Our target was 2-isopropylmalate synthase from Methanosarcinales, an enzyme of leucine biosynthesis, or possibly just one domain of it. The site lay where helices met a strand and its neighbouring loops, and the binder was a nanobody. Every structure and outcome here was predicted by computation, and none came from an experiment.

The target sequence was: MGKGSKREQAITLKEVSVMTGNIITPTAAVKAIIDGEEHIEANTGVGPVDAALGTLESMLGERFKVKIRDFKIAAISGGSDALAEVIIGVEDENGRTVTARAAREDIVMASVEAFVTGINRLISIDR

The starting nanobody was: EVQLVESGGGLVQAGGSLRLSCVASGIPVESQVLAWYRQPPGNERDWVATIYRETPSYADSVKGRFTVSRDNAKNTLYLQMNSLEPEDTATYYCWDFQNKIWGQGTLVTVSS

Predicted starting complex, target first:
């Protein structure tokens, strides 16, 4: 089971960093293993989540084109321990859609994890 | 300082319509993940709608009746509510997931 999961995952997320601020254009740097090779990209976005997800989309580029459908965030105030649960519908260029979710303290990390999970599920679908 | 201010609530008959506004200050509305939540009397806050980039998402209970949108020039998030039902009675809040800030809320009362 664990061995199969490693082989079936096309994308392994390694690092995400995000820079944003009052007058700073939001940027994200992402390091991921894609098909066994390390890739590092950094891109801007209109906001931190957009920058991070857009960088991932760019890294996948011509290998695998995806769209984000249905972006839901279920977080109720819970003080310092609250988790954001991101639920993302991910659609490939053939119209296939999967729903993936992740829960993290940081909405950027939850979003990126949910997106990667969805992408990996689409890649693993037997065609 | 980041602030969110909702307006547009009121009393409306079932089947009616209202448009809520959430004016953001201290941040560009397009740079955030913003959502509408609602809190019915005596209940917890429930998610209503989120907009990310150009793609809206809706709770099943409002899909087809509510539309979330934003106007970047006015730095405002909108919720158009049509075909209102008494079950839609709640205080409506906008929420910024990145700054973890709520607005003060706007009350919507739908009478039967």
């Amino acid at each position: 089971m664990g061995k199969g999961s490693k082989r079936e995952q096309a994308i392994t997320l390694k690092e995400v960093s995000v820079m944003t601020g009052n007058i700073i254009t939001p940027t994200a740097a992402v390091k991921a293993i894609i098909d066994g090779e390390e890739h590092i990209e950094a891109n801007t976005g209109v906001g931190p989540v957009d920058a991070a997800l857009g960088t991932l989309e760019s890294m996948l580029g011509e290998r695998f084109k995806v769209k984000i459908r249905d972006f839901k965030i279920a977080a109720i105030s819970g003080g310092s321990d609250a988790l954001a649960e991101v639920i993302i519908g991910v659609e490939d260029e053939n119209g296939r859609t999967v729903t993936a979710r992740a829960a993290r303290e940081d909405i950027v990390m939850a979003s990126v994890e949910a997106f990667v999970t969805g992408i990996n599920r689409l890649i693993s679908i037997d065609r | 300082e980041v602030q969110l201010v909702e307006s547009g609530g009121g009393l409306v008959q079932a089947g009616g319509s209202l448009r809520l506004s959430c004016v953001a200050s201290g941040i560009p509305v397009e740079s955030q993940v913003l959502a509408w939540y609602r809190q019915p009397p005596g209940n917890e806050r429930d998610w209503v709608a989120t907009i990310y980039r150009e793609t809206p998402s809706y709770a099943d209970s409002v899909k087809g009746r509510f539309t979330v949108s934003r106007d970047n020039a006015k730095n405002t998030l909108y919720l158009q509510m049509n075909s209102l039902e008494p079950e839609d009675t709640a205080t409506y809040y906008c929420w910024d997931f990145q700054n973890k800030i709520w607005g003060q809320g706007t009350l919507v009362t739908v009478s039967s």

Numbering ran sequentially along each chain, without an antibody scheme. At the outset, the binder's Val33, Tyr52 and Phe97, one from each CDR loop, covered a hydrophobic patch that included target Val49, Leu53, Phe71, Ile73 and Ile107. Binder Arg53 formed salt bridges with target Asp50 and Glu57. Each mutant was compared with the parent sequence, meaning the best design up to that point.

The first mutant, E30D with Y52P, was predicted to weaken binding greatly. Binder Glu30 had only grazed target Val46, but Tyr52 had rested on target Val49, Leu53 and Phe71. The mutant could not be placed reliably, perhaps because proline removed the aromatic ring and constrained CDR2.

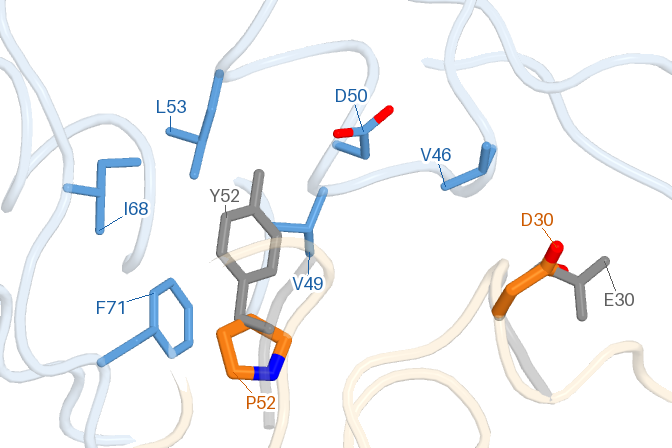
Y52P and E30D are overlaid on the parent's pose near target Val46, Val49 and Phe71, with old side chains gray, new ones orange and target residues blue. Here and below, any dashes link polar atoms that lie close in one sampled model; the text goes by what most predictions agree on, which may be fewer bonds.

With Y52F and T55F, binding was expected to increase over the parent sequence. Binder Phe52 kept the tyrosine's partners and added target Asp50. Position 55, which had just brushed target Arg69, now lay along the target strand from Ile68 to Phe71. Burying more nonpolar surface probably helped, though neither swap was tested alone. Both were carried forward.

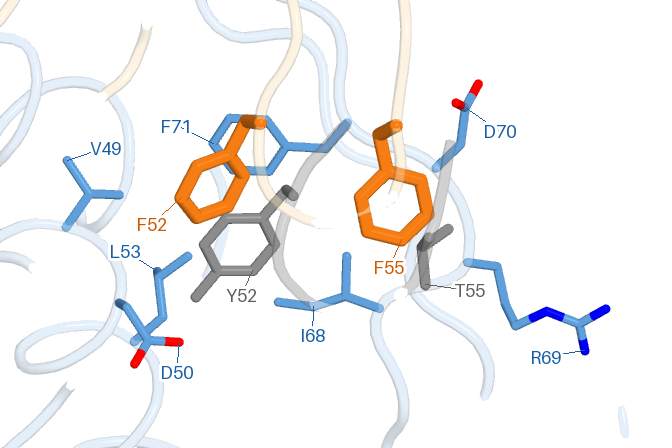
Y52F and T55F are shown with target Val49, Asp50, Leu53 and Ile68 through Phe71.

The mutant with F55R and S57W was modelled as a far weaker binder. Its position on the target was uncertain. It gave up the ring on the strand and also binder Ser57, which had hydrogen-bonded to the backbone of target Phe71 and touched Lys72. Tryptophan may have been too bulky there.

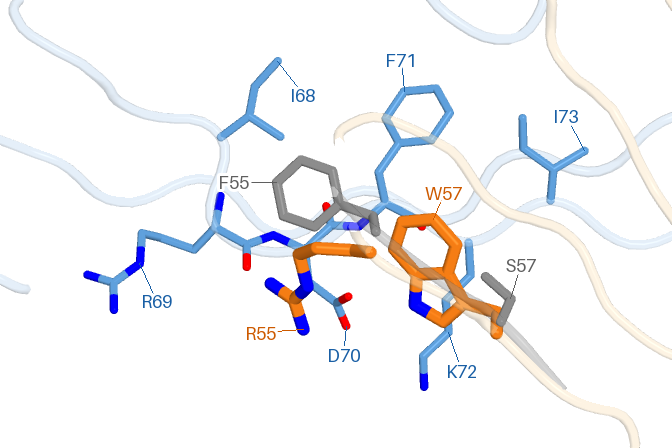
F55R and S57W are overlaid on the parent's pose beside target Ile68 through Ile73.

The binder bearing F52V and Q98M was predicted to engage far less tightly than the parent sequence. Binder Val52 reached only target Phe71, losing Val49, Asp50 and Leu53, which suggested that it was too short. In CDR3, Met98 kept target Pro48 and traded Ile107 for Val108.

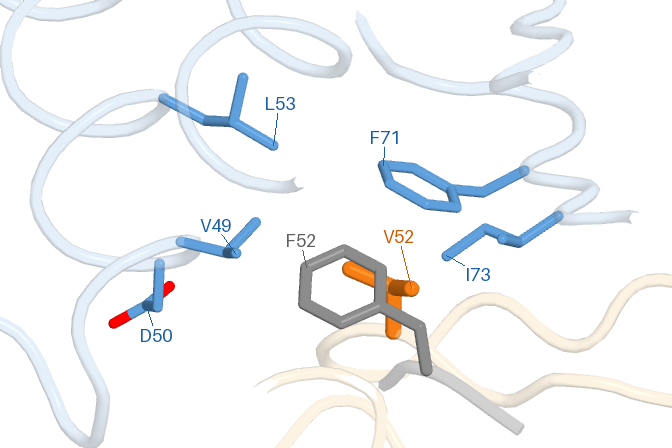
F52V is shown among target Val49, Asp50, Leu53 and Phe71.

For F52L with K100G, the computed verdict was strongly destabilizing for binding. No dependable pose emerged. Leucine may have been a poor substitute for a flat ring, and glycine may have loosened CDR3, where Lys100 had hydrogen-bonded to the backbone of target Glu105.

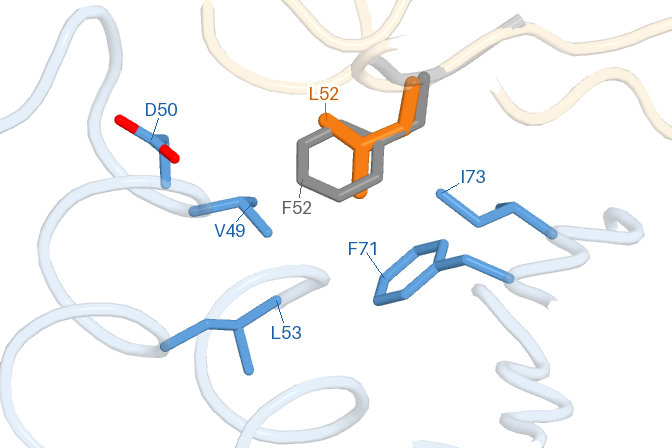
F52L is shown with target Val49, Leu53, Phe71 and Ile73.

T50R with R53K seemed, in the prediction, highly unfavorable to binding. Binder Thr50 had touched target Ile73 and hydrogen-bonded to its backbone, while Arg53 had paired with target Asp50. Without a trustworthy pose, I could only guess that arginine crowded the strand or that lysine paired less well.

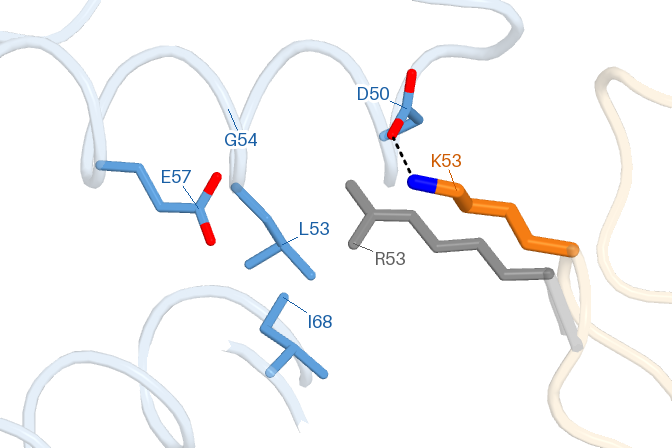
R53K is shown near target Asp50, Leu53 and Glu57.

Together, S31A, Q32Y and S57G improved predicted binding. In CDR1, Ala31 settled against target Val46 and Asp50, where serine had made only glancing contacts. Binder Tyr32 covered target Gly47 and Pro48, whereas glutamine had lacked a steady partner. Aromatic rings often stack well on proline, and these gains may have outweighed the backbone hydrogen bond lost at binder position 57. All three swaps were kept.

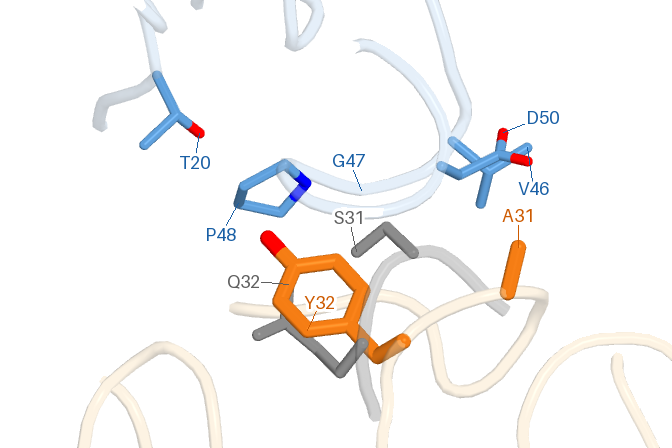
S31A and Q32Y are shown by target Val46, Gly47, Pro48 and Asp50, with the old binder overlaid on the new pose.

With E30R and F55K, binding was expected to fall far below that of the parent sequence. Binder Arg30 hardly reached target Val46, which glutamate had contacted, and Lys55 merely skimmed target Ile68. A flexible, positive side chain near target Arg69 probably could not replace the ring.

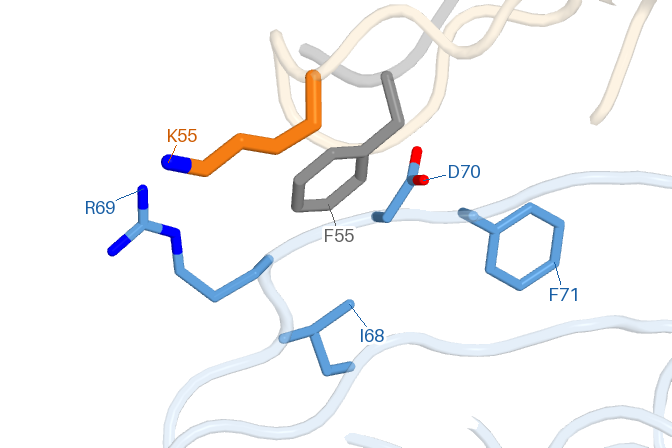
F55K is shown beside target Ile68 through Phe71.

The mutant combining Y32N, F55S and F97Y was modelled as a much weaker binder. The pose shifted, and binder Asn32 scarcely met target Pro48. Binder Ser55 hydrogen-bonded to the backbone of target Ile68 but let go of Arg69 through Phe71. Binder Tyr97 kept the phenylalanine's partners, so the two lost rings seemed the likelier cause.

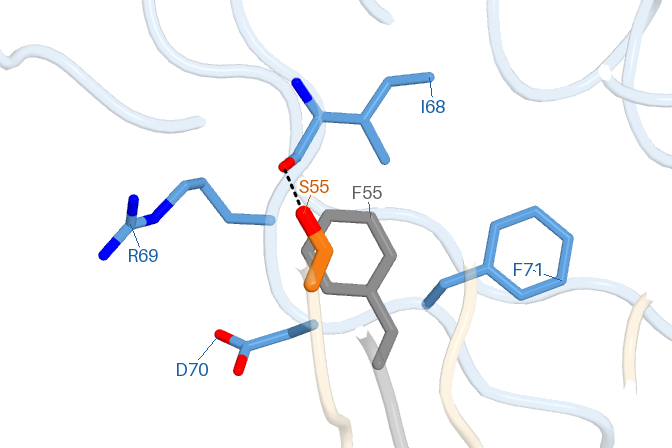
F55S is shown along target Ile68 through Phe71.

The binder bearing F52T, Q98N and K100R was computed to hold the target far less tightly. It found no convincing placement. Shorter side chains at binder positions 52 and 98 may have uncovered target Val49, which both had touched, and Arg100 may not have preserved the bond to target Glu105.

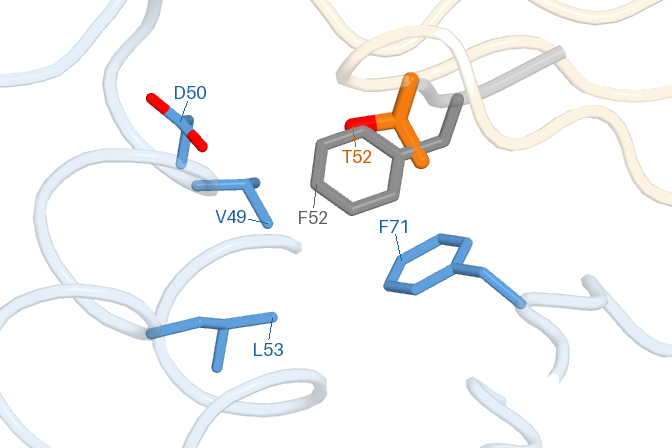
F52T is shown with target Val49, Asp50, Leu53 and Phe71.

For A31V with F55Y, the predicted verdict was a large loss of binding. Binder Val31 made only light contact with the target loop where alanine had nestled, perhaps for lack of room. Binder Tyr55 hydrogen-bonded to the backbone of target Ile68 but lost the rest of the strand, so even an added hydroxyl may have displaced the ring.

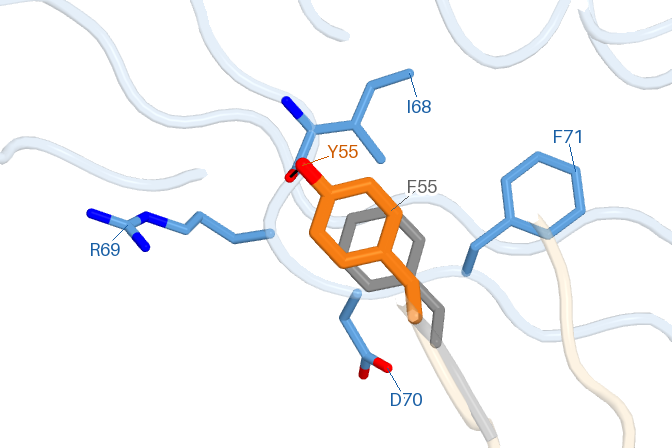
F55Y is shown next to target Ile68 through Phe71.

Placed in the parent sequence, F55Q, W95N and Q98W appeared unfavorable to modelled binding. In a shifted pose, binder Trp98 spread over target Val18, Thr20, Pro48, Ile107 and Val108. However, binder Gln55 left the strand, and position 95 had no lasting contact before or after. The new packing apparently did not repay the losses.

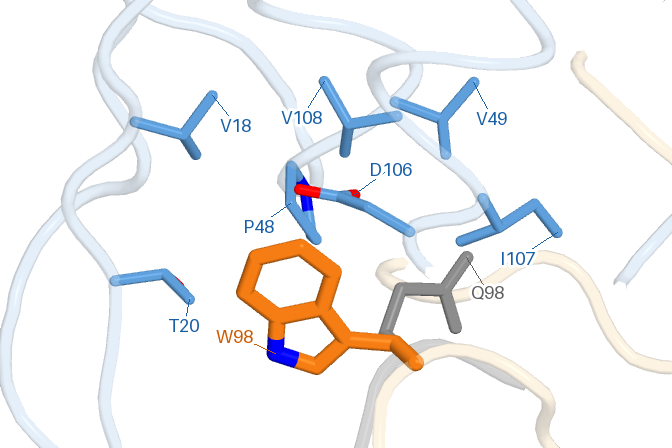
Q98W is shown among target Val18, Thr20, Pro48, Ile107 and Val108.

F97W with Q98D was predicted to improve binding. The larger ring of binder Trp97 kept target Ile73 and Ile107 and also reached Ala84. Binder Asp98 stayed against target Pro48 and gained a hydrogen bond to the backbone of Val49. That backbone lay at the start of a helix, where free amide groups often welcome a carboxylate. Either swap may have helped, and both joined the parent sequence.

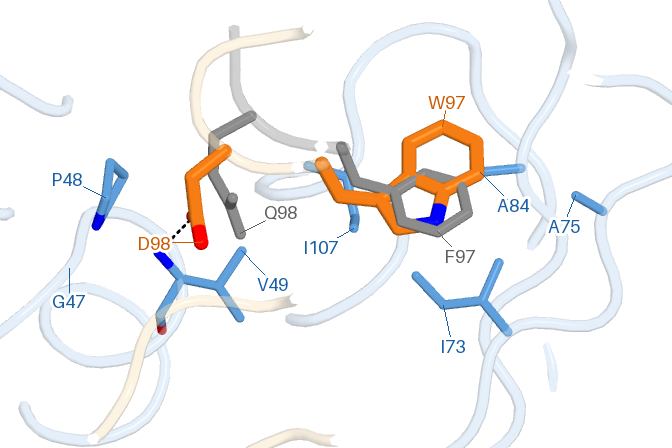
F97W and Q98D are shown with target Pro48, Val49, Ile73, Ala84 and Ile107.

With G26S, Y32F and V33D, binding was expected to drop sharply. Binder Asp33 lost valine's contacts with target Phe71 and Ile73, Phe32 came away from the target loop, and Ser26, previously out of contact, only grazed target Asn22. Putting a charge on the hydrophobic patch was a plausible cost.

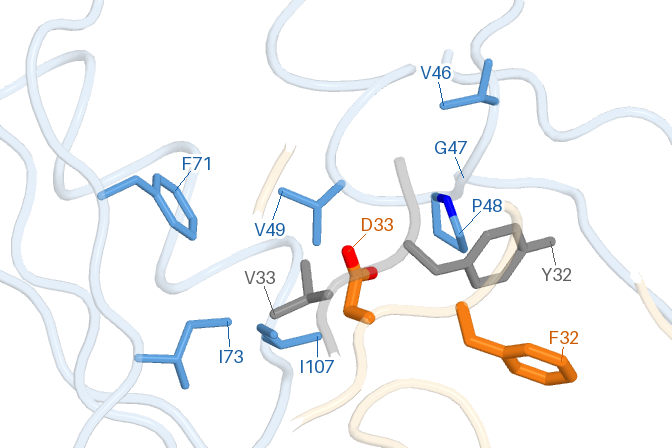
V33D and Y32F are shown near target Val46 through Val49, Phe71 and Ile73.

The mutant with Y32E and F55W was a far weaker binder in the prediction. Binder Trp55 still covered the strand and added a hydrogen bond to the backbone of target Arg69. But binder Glu32 lost target Val46 through Pro48, and Asp98 lost its backbone bond, so the damage probably lay on that side.

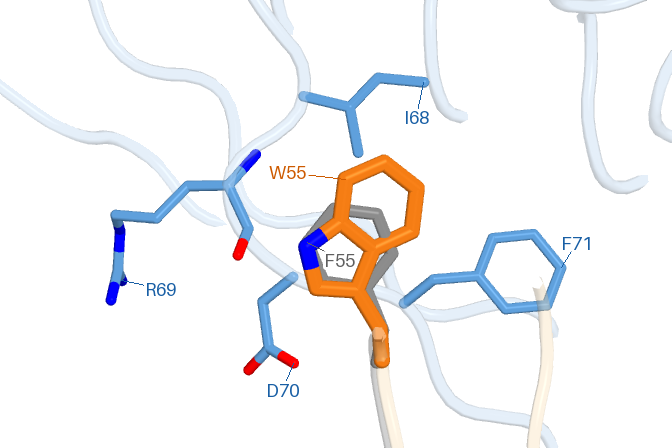
F55W is shown alongside target Ile68 through Phe71.

The binder bearing Y32Q and F52Y was predicted to engage much less tightly than the parent sequence. Both swaps restored starting residues. Binder Gln32 exchanged ring packing for a hydrogen bond to the backbone of target Val46. Binder Tyr52 lost target Asp50, and its neighbour Arg53 lost the salt bridge to target Glu57, so either swap could have hurt.

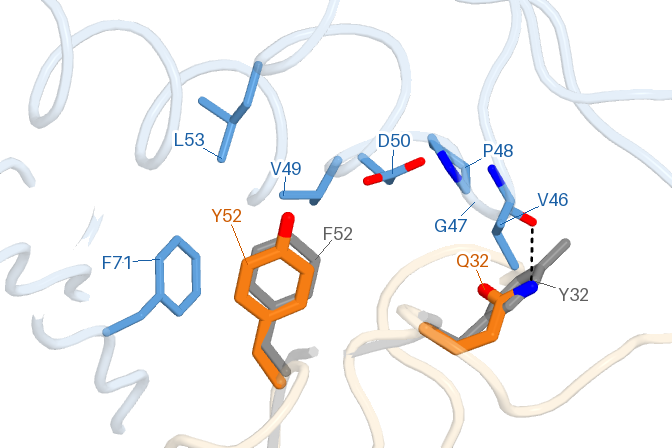
F52Y and Y32Q are shown with target Val46 through Asp50, Leu53 and Phe71.

For E30Q with Y32K, the computed verdict was destabilizing for binding. Binder position 30 stayed peripheral, while Lys32 held target Val46 but lost Gly47 and Pro48, presumably for want of a flat face.

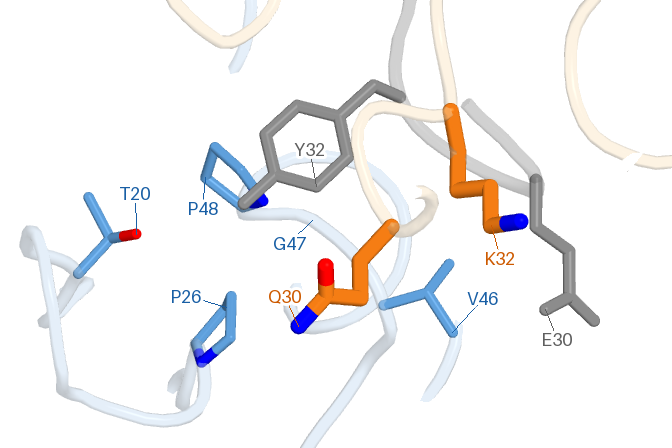
Y32K and E30Q are shown by target Val46, Gly47 and Pro48.

The best design therefore carried S31A, Q32Y, Y52F, T55F, S57G, F97W and Q98D. It had a confidently modelled interface and was predicted to bind far better than the start.

Its sequence was: EVQLVESGGGLVQAGGSLRLSCVASGIPVEAYVLAWYRQPPGNERDWVATIFREFPGYADSVKGRFTVSRDNAKNTLYLQMNSLEPEDTATYYCWDWDNKIWGQGTLVTVSS

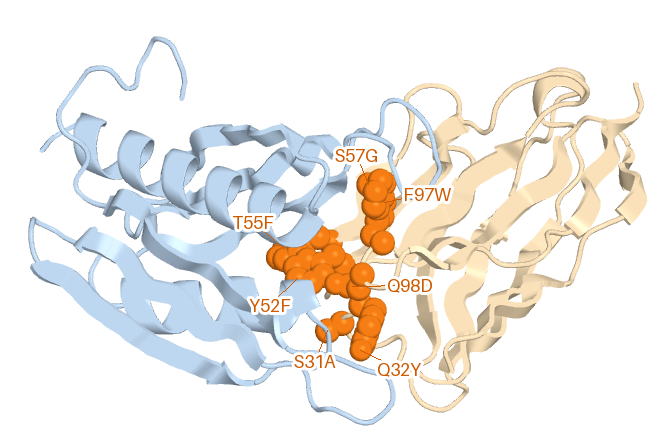
The final complex is shown with the target pale blue, the binder pale orange and side chains changed from the start as orange spheres.

So what did this target want? Because the swaps came in groups, the lessons for single positions remained inferences. The predictions favored a hydrophobic centre of binder Val33, Phe52 and Trp97 over target Val49, Leu53, Phe71, Ile73 and Ile107. They favored a ring on each flank, with binder Phe55 along the target strand and Tyr32, beside a small Ala31, against target Gly47 and Pro48. They also favored polar groups with specific partners, namely binder Arg53 facing target Asp50 and Glu57, and binder Asp98 at the start of the helix. The things to avoid in the binder were nonaromatic residues at 32, 52 or 55, a charge at 33, and any trade of broad ring packing for a lone hydrogen bond.